Mutating a nanobody against a ferritin family protein

The target is a ferritin family protein from Bacillota.

Target sequence: MKSLEYAIQMERDGEKYYLEQAELYKGTHLAQVFRMLARDEQEHARILERHKGKLEYSLEEGQAYPAFQSVFQNLAAFEVEIKSIPEHLDVYEQALKMEEASIKLYQEMLAEAENEGARRLFTFLVEQERQHQEVFAQVVEHLRKAEQWVESAEFGRREEY

Starting nanobody, numbered sequentially along the chain: QVQLQESGGGLVQSGGSLRLSCAASRNDIRILEVGWYRQAPGNQRELVASISRLGSAKYVDSVKGRFTISRDIAENTVYLQMNSLNPEDTAVYYCKGELVLGWRIDDYWGKGTQVTVSS

Every structure and binding effect described here is a computed prediction rather than a measurement.

1. Q: The binder's Ser52, in CDR2, hydrogen-bonds to the target's Glu108. May I ask whether S52L is bad news for predicted binding? A: Yes, it's bad news. The nanobody no longer has a reliable pose. Leucine cannot donate that hydrogen bond, and it probably crowds the acid with a greasy side chain.

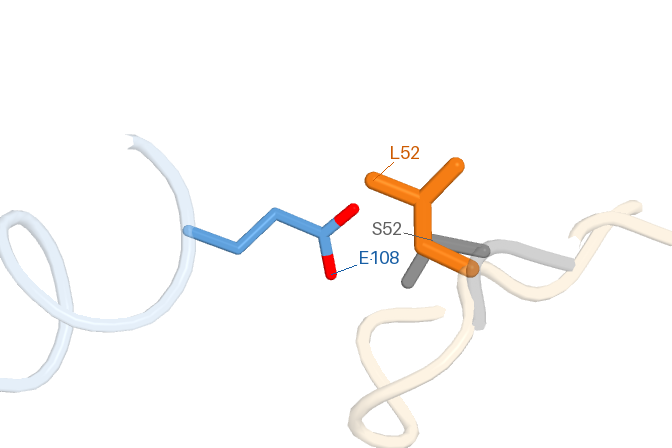
S52L beside the target's Glu108, with the old side chain gray, the new one orange and the target blue. Each close-up shows one of several predicted models, with close polar atoms joined by dashes; a bond that most other predictions lack is treated as absent in the text.

2. Q: The binder's Ser56 (CDR2) grazes the target's Glu108. Its Ile105 (CDR3) packs against the target's Lys97 and Met98, with a backbone hydrogen bond to Gln94. Is the binder worse after S56N and I105S together? A: Yes, it is predicted to bind worse, and its placement becomes uncertain. Serine offers little of isoleucine's hydrophobic surface, but either mutation could be responsible.

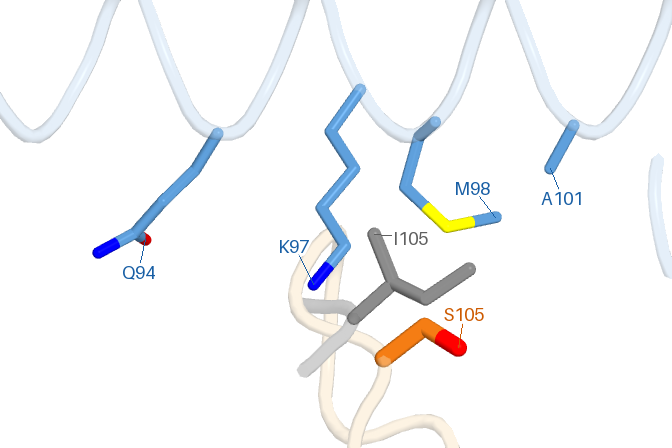
I105S with the target's Gln94, Lys97, Met98 and Ala101.

3. Q: The binder's Gly55 (CDR2) has no lasting target contact, while its Ile105 lies against the target's Lys97 and Met98. Statement: G55R with I105S would impair recognition. True? A: True, predicted recognition is impaired, again without a dependable pose. Sharing I105S with the previous step makes lost packing a suspect, although replacing a flexible glycine could also strain CDR2.

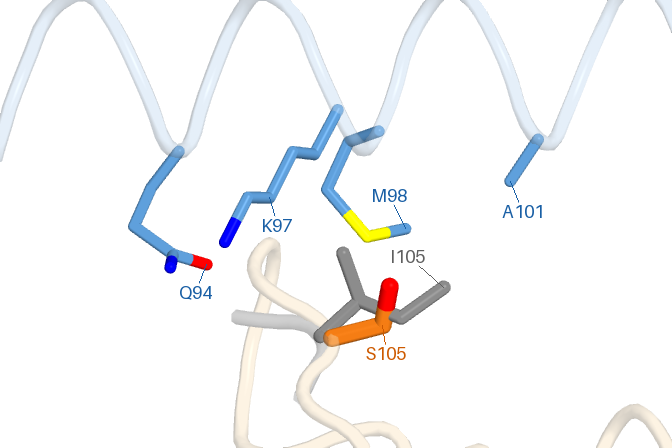
I105S laid onto the earlier design's pose, near the target's Gln94, Lys97 and Met98.

4. Q: S52H replaces the binder's serine that bonds to the target's Glu108. Is that bad news? A: Yes, predicted binding is weaker, and no convincing pose emerges. Histidine can form hydrogen bonds, so polarity alone seems insufficient. Its ring, like leucine, may be too large here.

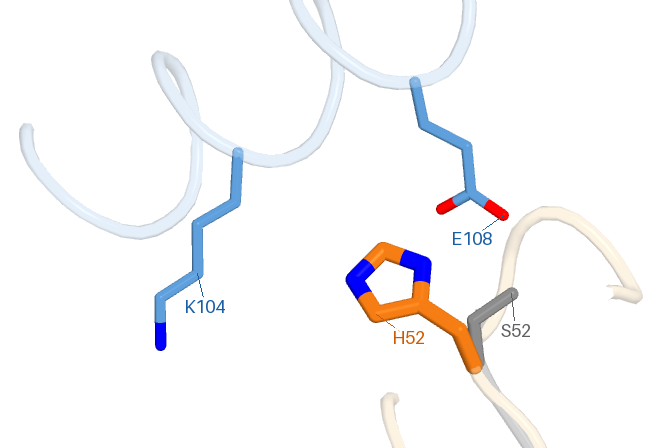
S52H laid onto the earlier design's pose, near the target's Lys104 and Glu108.

5. Q: Near Ser52 and its bond to the target's Glu108, the binder's Leu54 packs against the target's Ser3, Leu105 and Glu108. Does the binder do worse with S52N and L54A? A: Yes, it binds worse in the prediction, and its position is unresolved. Asparagine may misplace the hydrogen bond and alanine may leave a gap, but their effects cannot be separated.

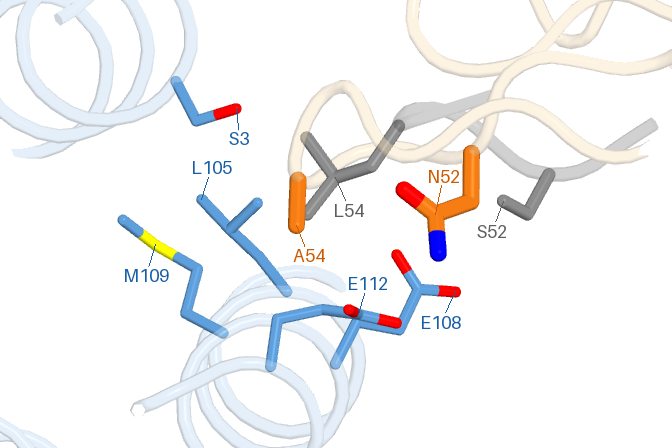
L54A and S52N with the target's Ser3, Leu105, Glu108, Met109 and Glu112.

6. Q: The binder's Glu98 (CDR3) only brushes the target's Lys104. Statement: E98P would impair recognition. True? A: Not true; predicted recognition stays steady. Proline makes no lasting contact. The binder's Glu33 gains a salt bridge to the target's Lys104, while its Val100 and Trp103 lose packing on the target's Met98 and Tyr18, respectively. These shifts may cancel, and the starting design stays the best so far.

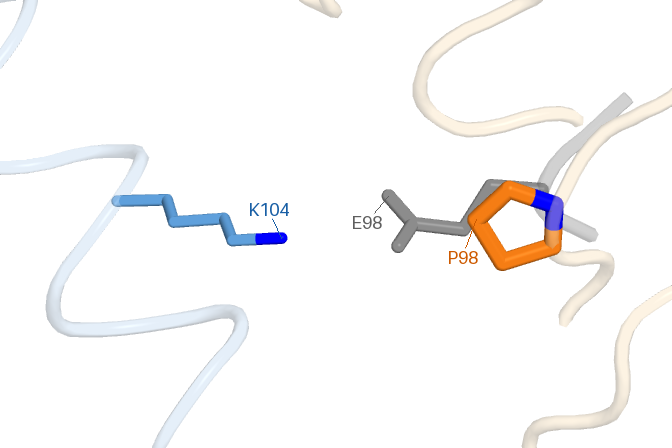
E98P near the target's Lys104.

7. Q: The binder's Arg53 (CDR2) hydrogen-bonds to the backbone of the target's Ala101 and leans on its Leu105. Might R53V be bad news? A: No, it's very good news: predicted binding improves greatly, making this the best design so far. Valine packs against the target's Tyr6. A compact hydrophobic group probably suits this largely nonpolar patch better than a long, charged one, even at the cost of a hydrogen bond.

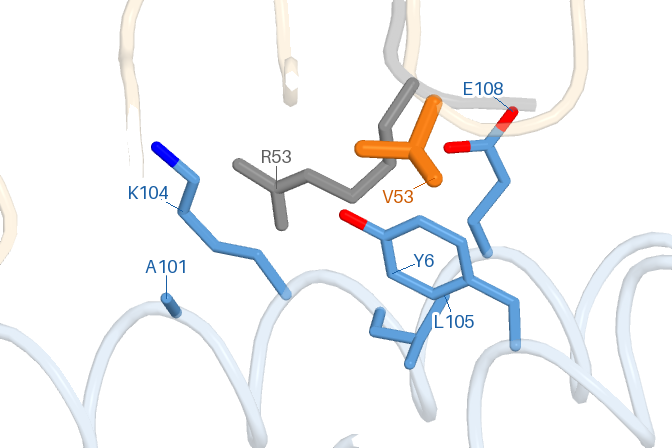
R53V with the target's Tyr6, Ala101, Lys104, Leu105 and Glu108.

8. Q: The binder's Arg104 (CDR3) forms a salt bridge with the target's Asp90 and packs against Gln94. Is the binder worse after R104E than the best design so far? A: Yes, it is expected to bind worse. Glutamate only skims the target's Gln94 and Met98. Reversing the charge removes the pairing with Asp90, which likely explains the loss.

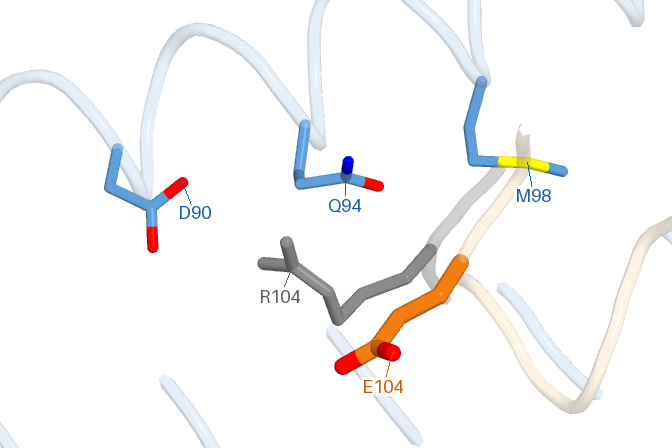
R104E with the target's Asp90, Gln94 and Met98.

9. Q: The binder's Trp103 (CDR3) covers the target's Met10, Asp13, Gly14, Tyr17, Tyr18 and Met98, and hydrogen-bonds to Tyr18. Statement: W103L would impair recognition. True? A: Not true; computed recognition holds about steady, though tryptophan is kept. Leucine rests on the target's Asp13, Lys16 and Tyr17. The binder's Arg30 and Val100 also lose packing on the target's Tyr6 and Met98, respectively. The contacts do not explain why so much loss is tolerated.

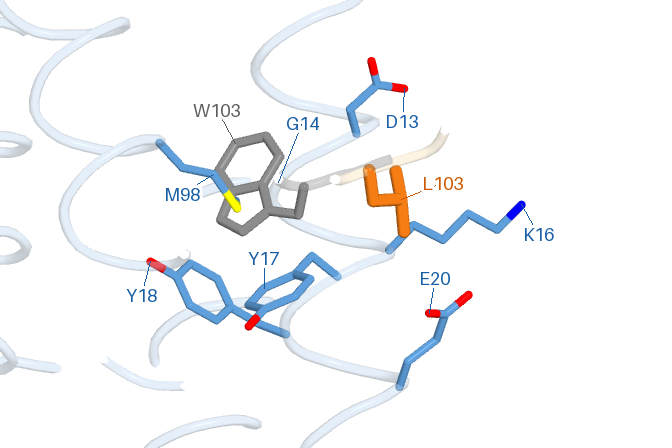
W103L with the target's Asp13, Gly14, Lys16, Tyr17, Tyr18 and Met98.

10. Q: W103F puts a smaller aromatic ring in place of that broadly packed binder tryptophan. Is this bad news? A: Yes, it's bad news for predicted binding. Phenylalanine lies against just the target's Lys16 and Tyr17, and the binder's Val100 leaves the target's Met98. Since leucine is tolerated, smaller size cannot be the whole reason; perhaps a flat, rigid ring adapts less easily.

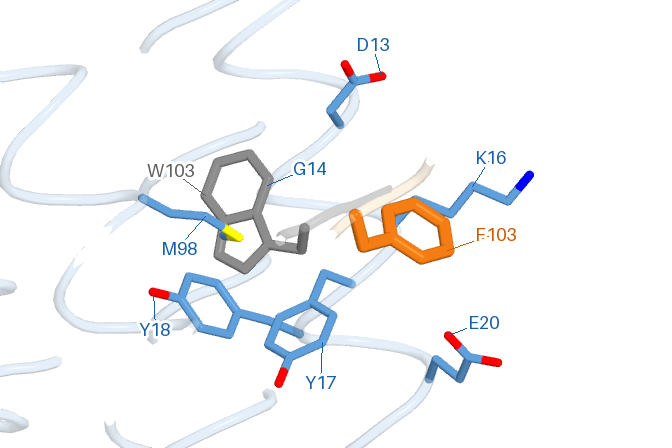
W103F with the target's Asp13, Gly14, Lys16, Tyr17, Tyr18 and Met98.

11. Q: The binder's Leu32 (CDR1) lightly touches the target's Tyr6, Met10 and Ala101, and its Ser52 bonds to the target's Glu108. Is the binder worse after L32G and S52T? A: No, it is predicted to bind better, and both mutations join R53V in the best design so far. Glycine just grazes Tyr6, while threonine keeps the Glu108 bond and adds packing there. The binder's Glu33 now pairs with the target's Lys104, and its Val53 reaches the target's Leu105. Threonine's small size and hydroxyl plausibly fit where larger residues do not, but neither mutation can take sole credit.

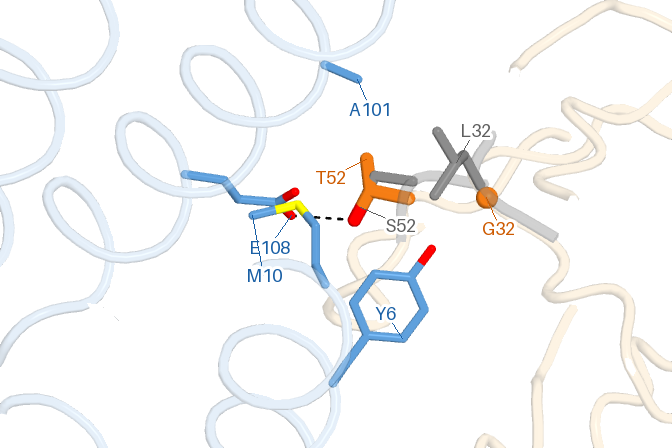
S52T and L32G with the target's Tyr6, Met10, Ala101 and Glu108.

12. Q: The binder's Ser56 sits at the fringe of the target's Glu108. Statement: S56E would impair recognition. True? A: True, predicted recognition is severely impaired. The new glutamate brings its negative charge close to Glu108, and repulsion is the likely cause. A position with little contact can still matter electrostatically.

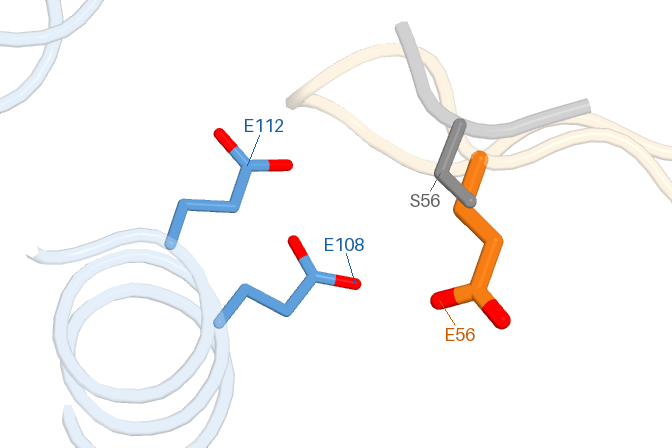
S56E near the target's Glu108 and Glu112.

13. Q: The binder's Glu33 (CDR1) makes a salt bridge with the target's Lys104 but also lies near its Glu108. May I ask whether E33S is bad news? A: No, the prediction is neither good nor bad. Serine hardly reaches Lys104. Losing an attraction and a repulsion together may leave little net change.

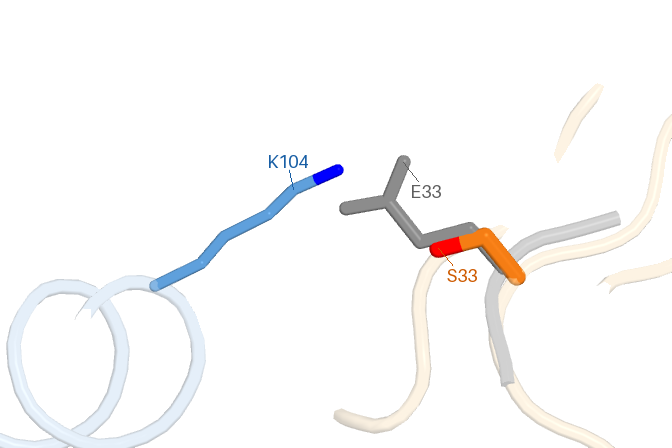
E33S near the target's Lys104.

14. Q: E33N swaps the same binder glutamate, near the target's Lys104 and Glu108, for a neutral amide. Does the binder do worse? A: No, modelled binding is about the same, and Glu33 stays. Asparagine finds no consistent partner, again suggesting that this salt bridge is worth little overall.

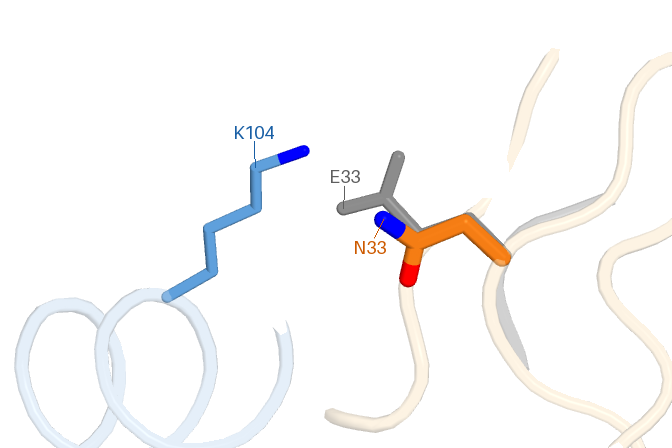
E33N near the target's Lys104.

15. Q: The binder's Val100 (CDR3) packs against the target's Met98. Statement: V100P would impair recognition. True? A: True, and the predicted loss is large. Proline makes only glancing contact with the target's Tyr6 and Met98, and the binder's Asp106 loses its salt bridge to the target's Lys97. Proline's constrained backbone may distort the loop.

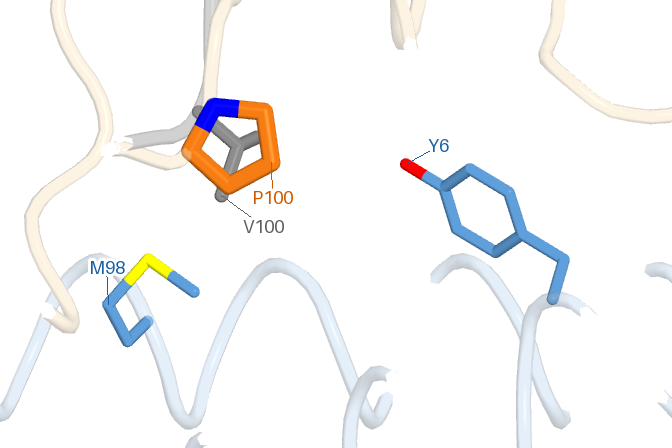
V100P with the target's Tyr6 and Met98.

16. Q: V100I lengthens the binder side chain resting on the target's Met98 by one carbon. Is that bad news? A: No, it's good news for predicted binding, and V100I enters the best design so far. Isoleucine still packs on Met98. With no new partner to explain the gain, it may simply fill the space better while keeping valine's branched shape.

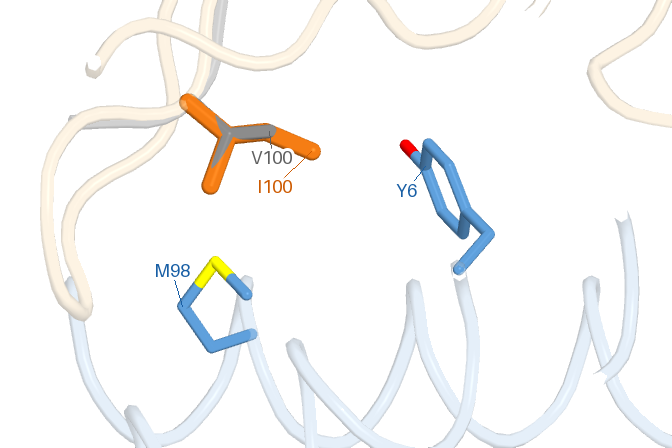
V100I with the target's Tyr6 and Met98.

17. Q: The binder's Ile105 packs against the target's Lys97 and Met98 and bonds through its backbone to Gln94. Is the binder worse after I105N? A: Yes, it is computed to bind worse. Asparagine retains those contacts and adds a backbone hydrogen bond with Lys97. However, the binder's Asp106 loses its bridge to that lysine, and its Ile31 loses a backbone bond to the target's Tyr6. A polar side chain probably suits this greasy spot poorly, as the I105S pairs hint.

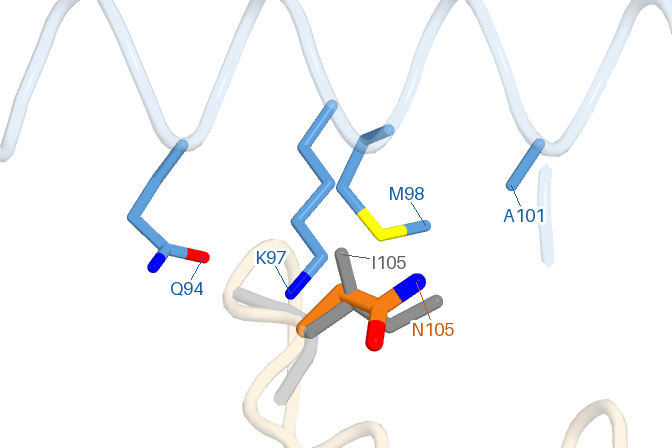
I105N with the target's Gln94, Lys97, Met98 and Ala101.

18. Q: The binder's Val53 nestles against the target's Tyr6 and Leu105. Statement: V53L would impair recognition. True? A: True, predicted recognition suffers. Leucine touches the same residues, but the binder's Ile31 loses its backbone hydrogen bond to Tyr6. The longer side chain may nudge the surfaces apart, so size seems to matter as well as hydrophobicity.

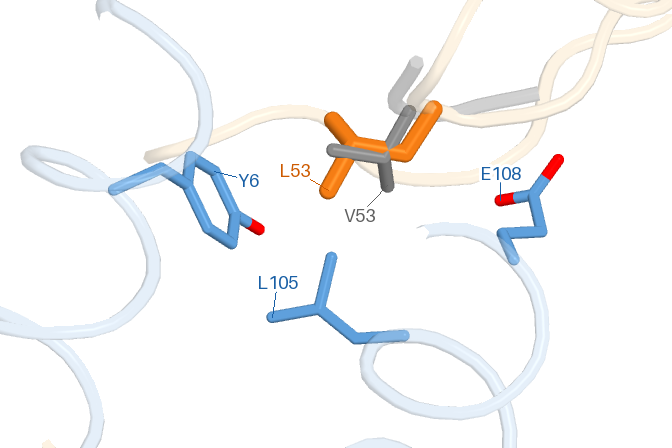
V53L with the target's Tyr6, Leu105 and Glu108.

The best design overall comes from step 16 and carries L32G, S52T, R53V and V100I. It is predicted to bind far better than the start, with a confidently modelled interface.

Final sequence: QVQLQESGGGLVQSGGSLRLSCAASRNDIRIGEVGWYRQAPGNQRELVASITVLGSAKYVDSVKGRFTISRDIAENTVYLQMNSLNPEDTAVYYCKGELILGWRIDDYWGKGTQVTVSS

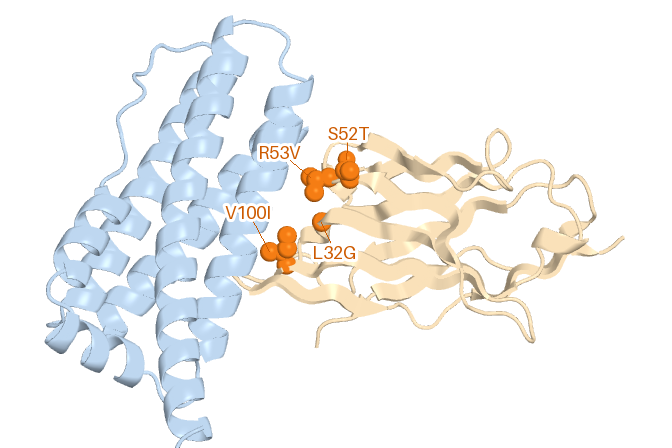
The final complex, with the target pale blue, the binder pale orange and the side chains that differ from the start as orange spheres.

Against this helical surface, the predictions favor well-fitted hydrophobic side chains: valine at binder position 53 for the target's Tyr6 and Leu105, and isoleucines at binder positions 100 and 105 for the target's Met98. The binder's Trp103 covers the patch around the target's Tyr17 and Tyr18, though leucine does about as well. The binder's Leu54, never changed alone, packs beside the target's Met109.

The favored polar contacts are a small hydroxyl residue at binder position 52 for the target's Glu108 (threonine, tested alongside Gly32) and a positive charge at binder position 104 for the target's Asp90. The binder's Arg30 and Asp106 pair with the target's Asp13 and Lys97, respectively, but neither is tested. Binder position 33 is forgiving.

On the binder, the predictions argue against bulk at 52, side chains longer than valine at 53, acids at 56 or 104, proline at 100, phenylalanine at 103 and polar residues at 105.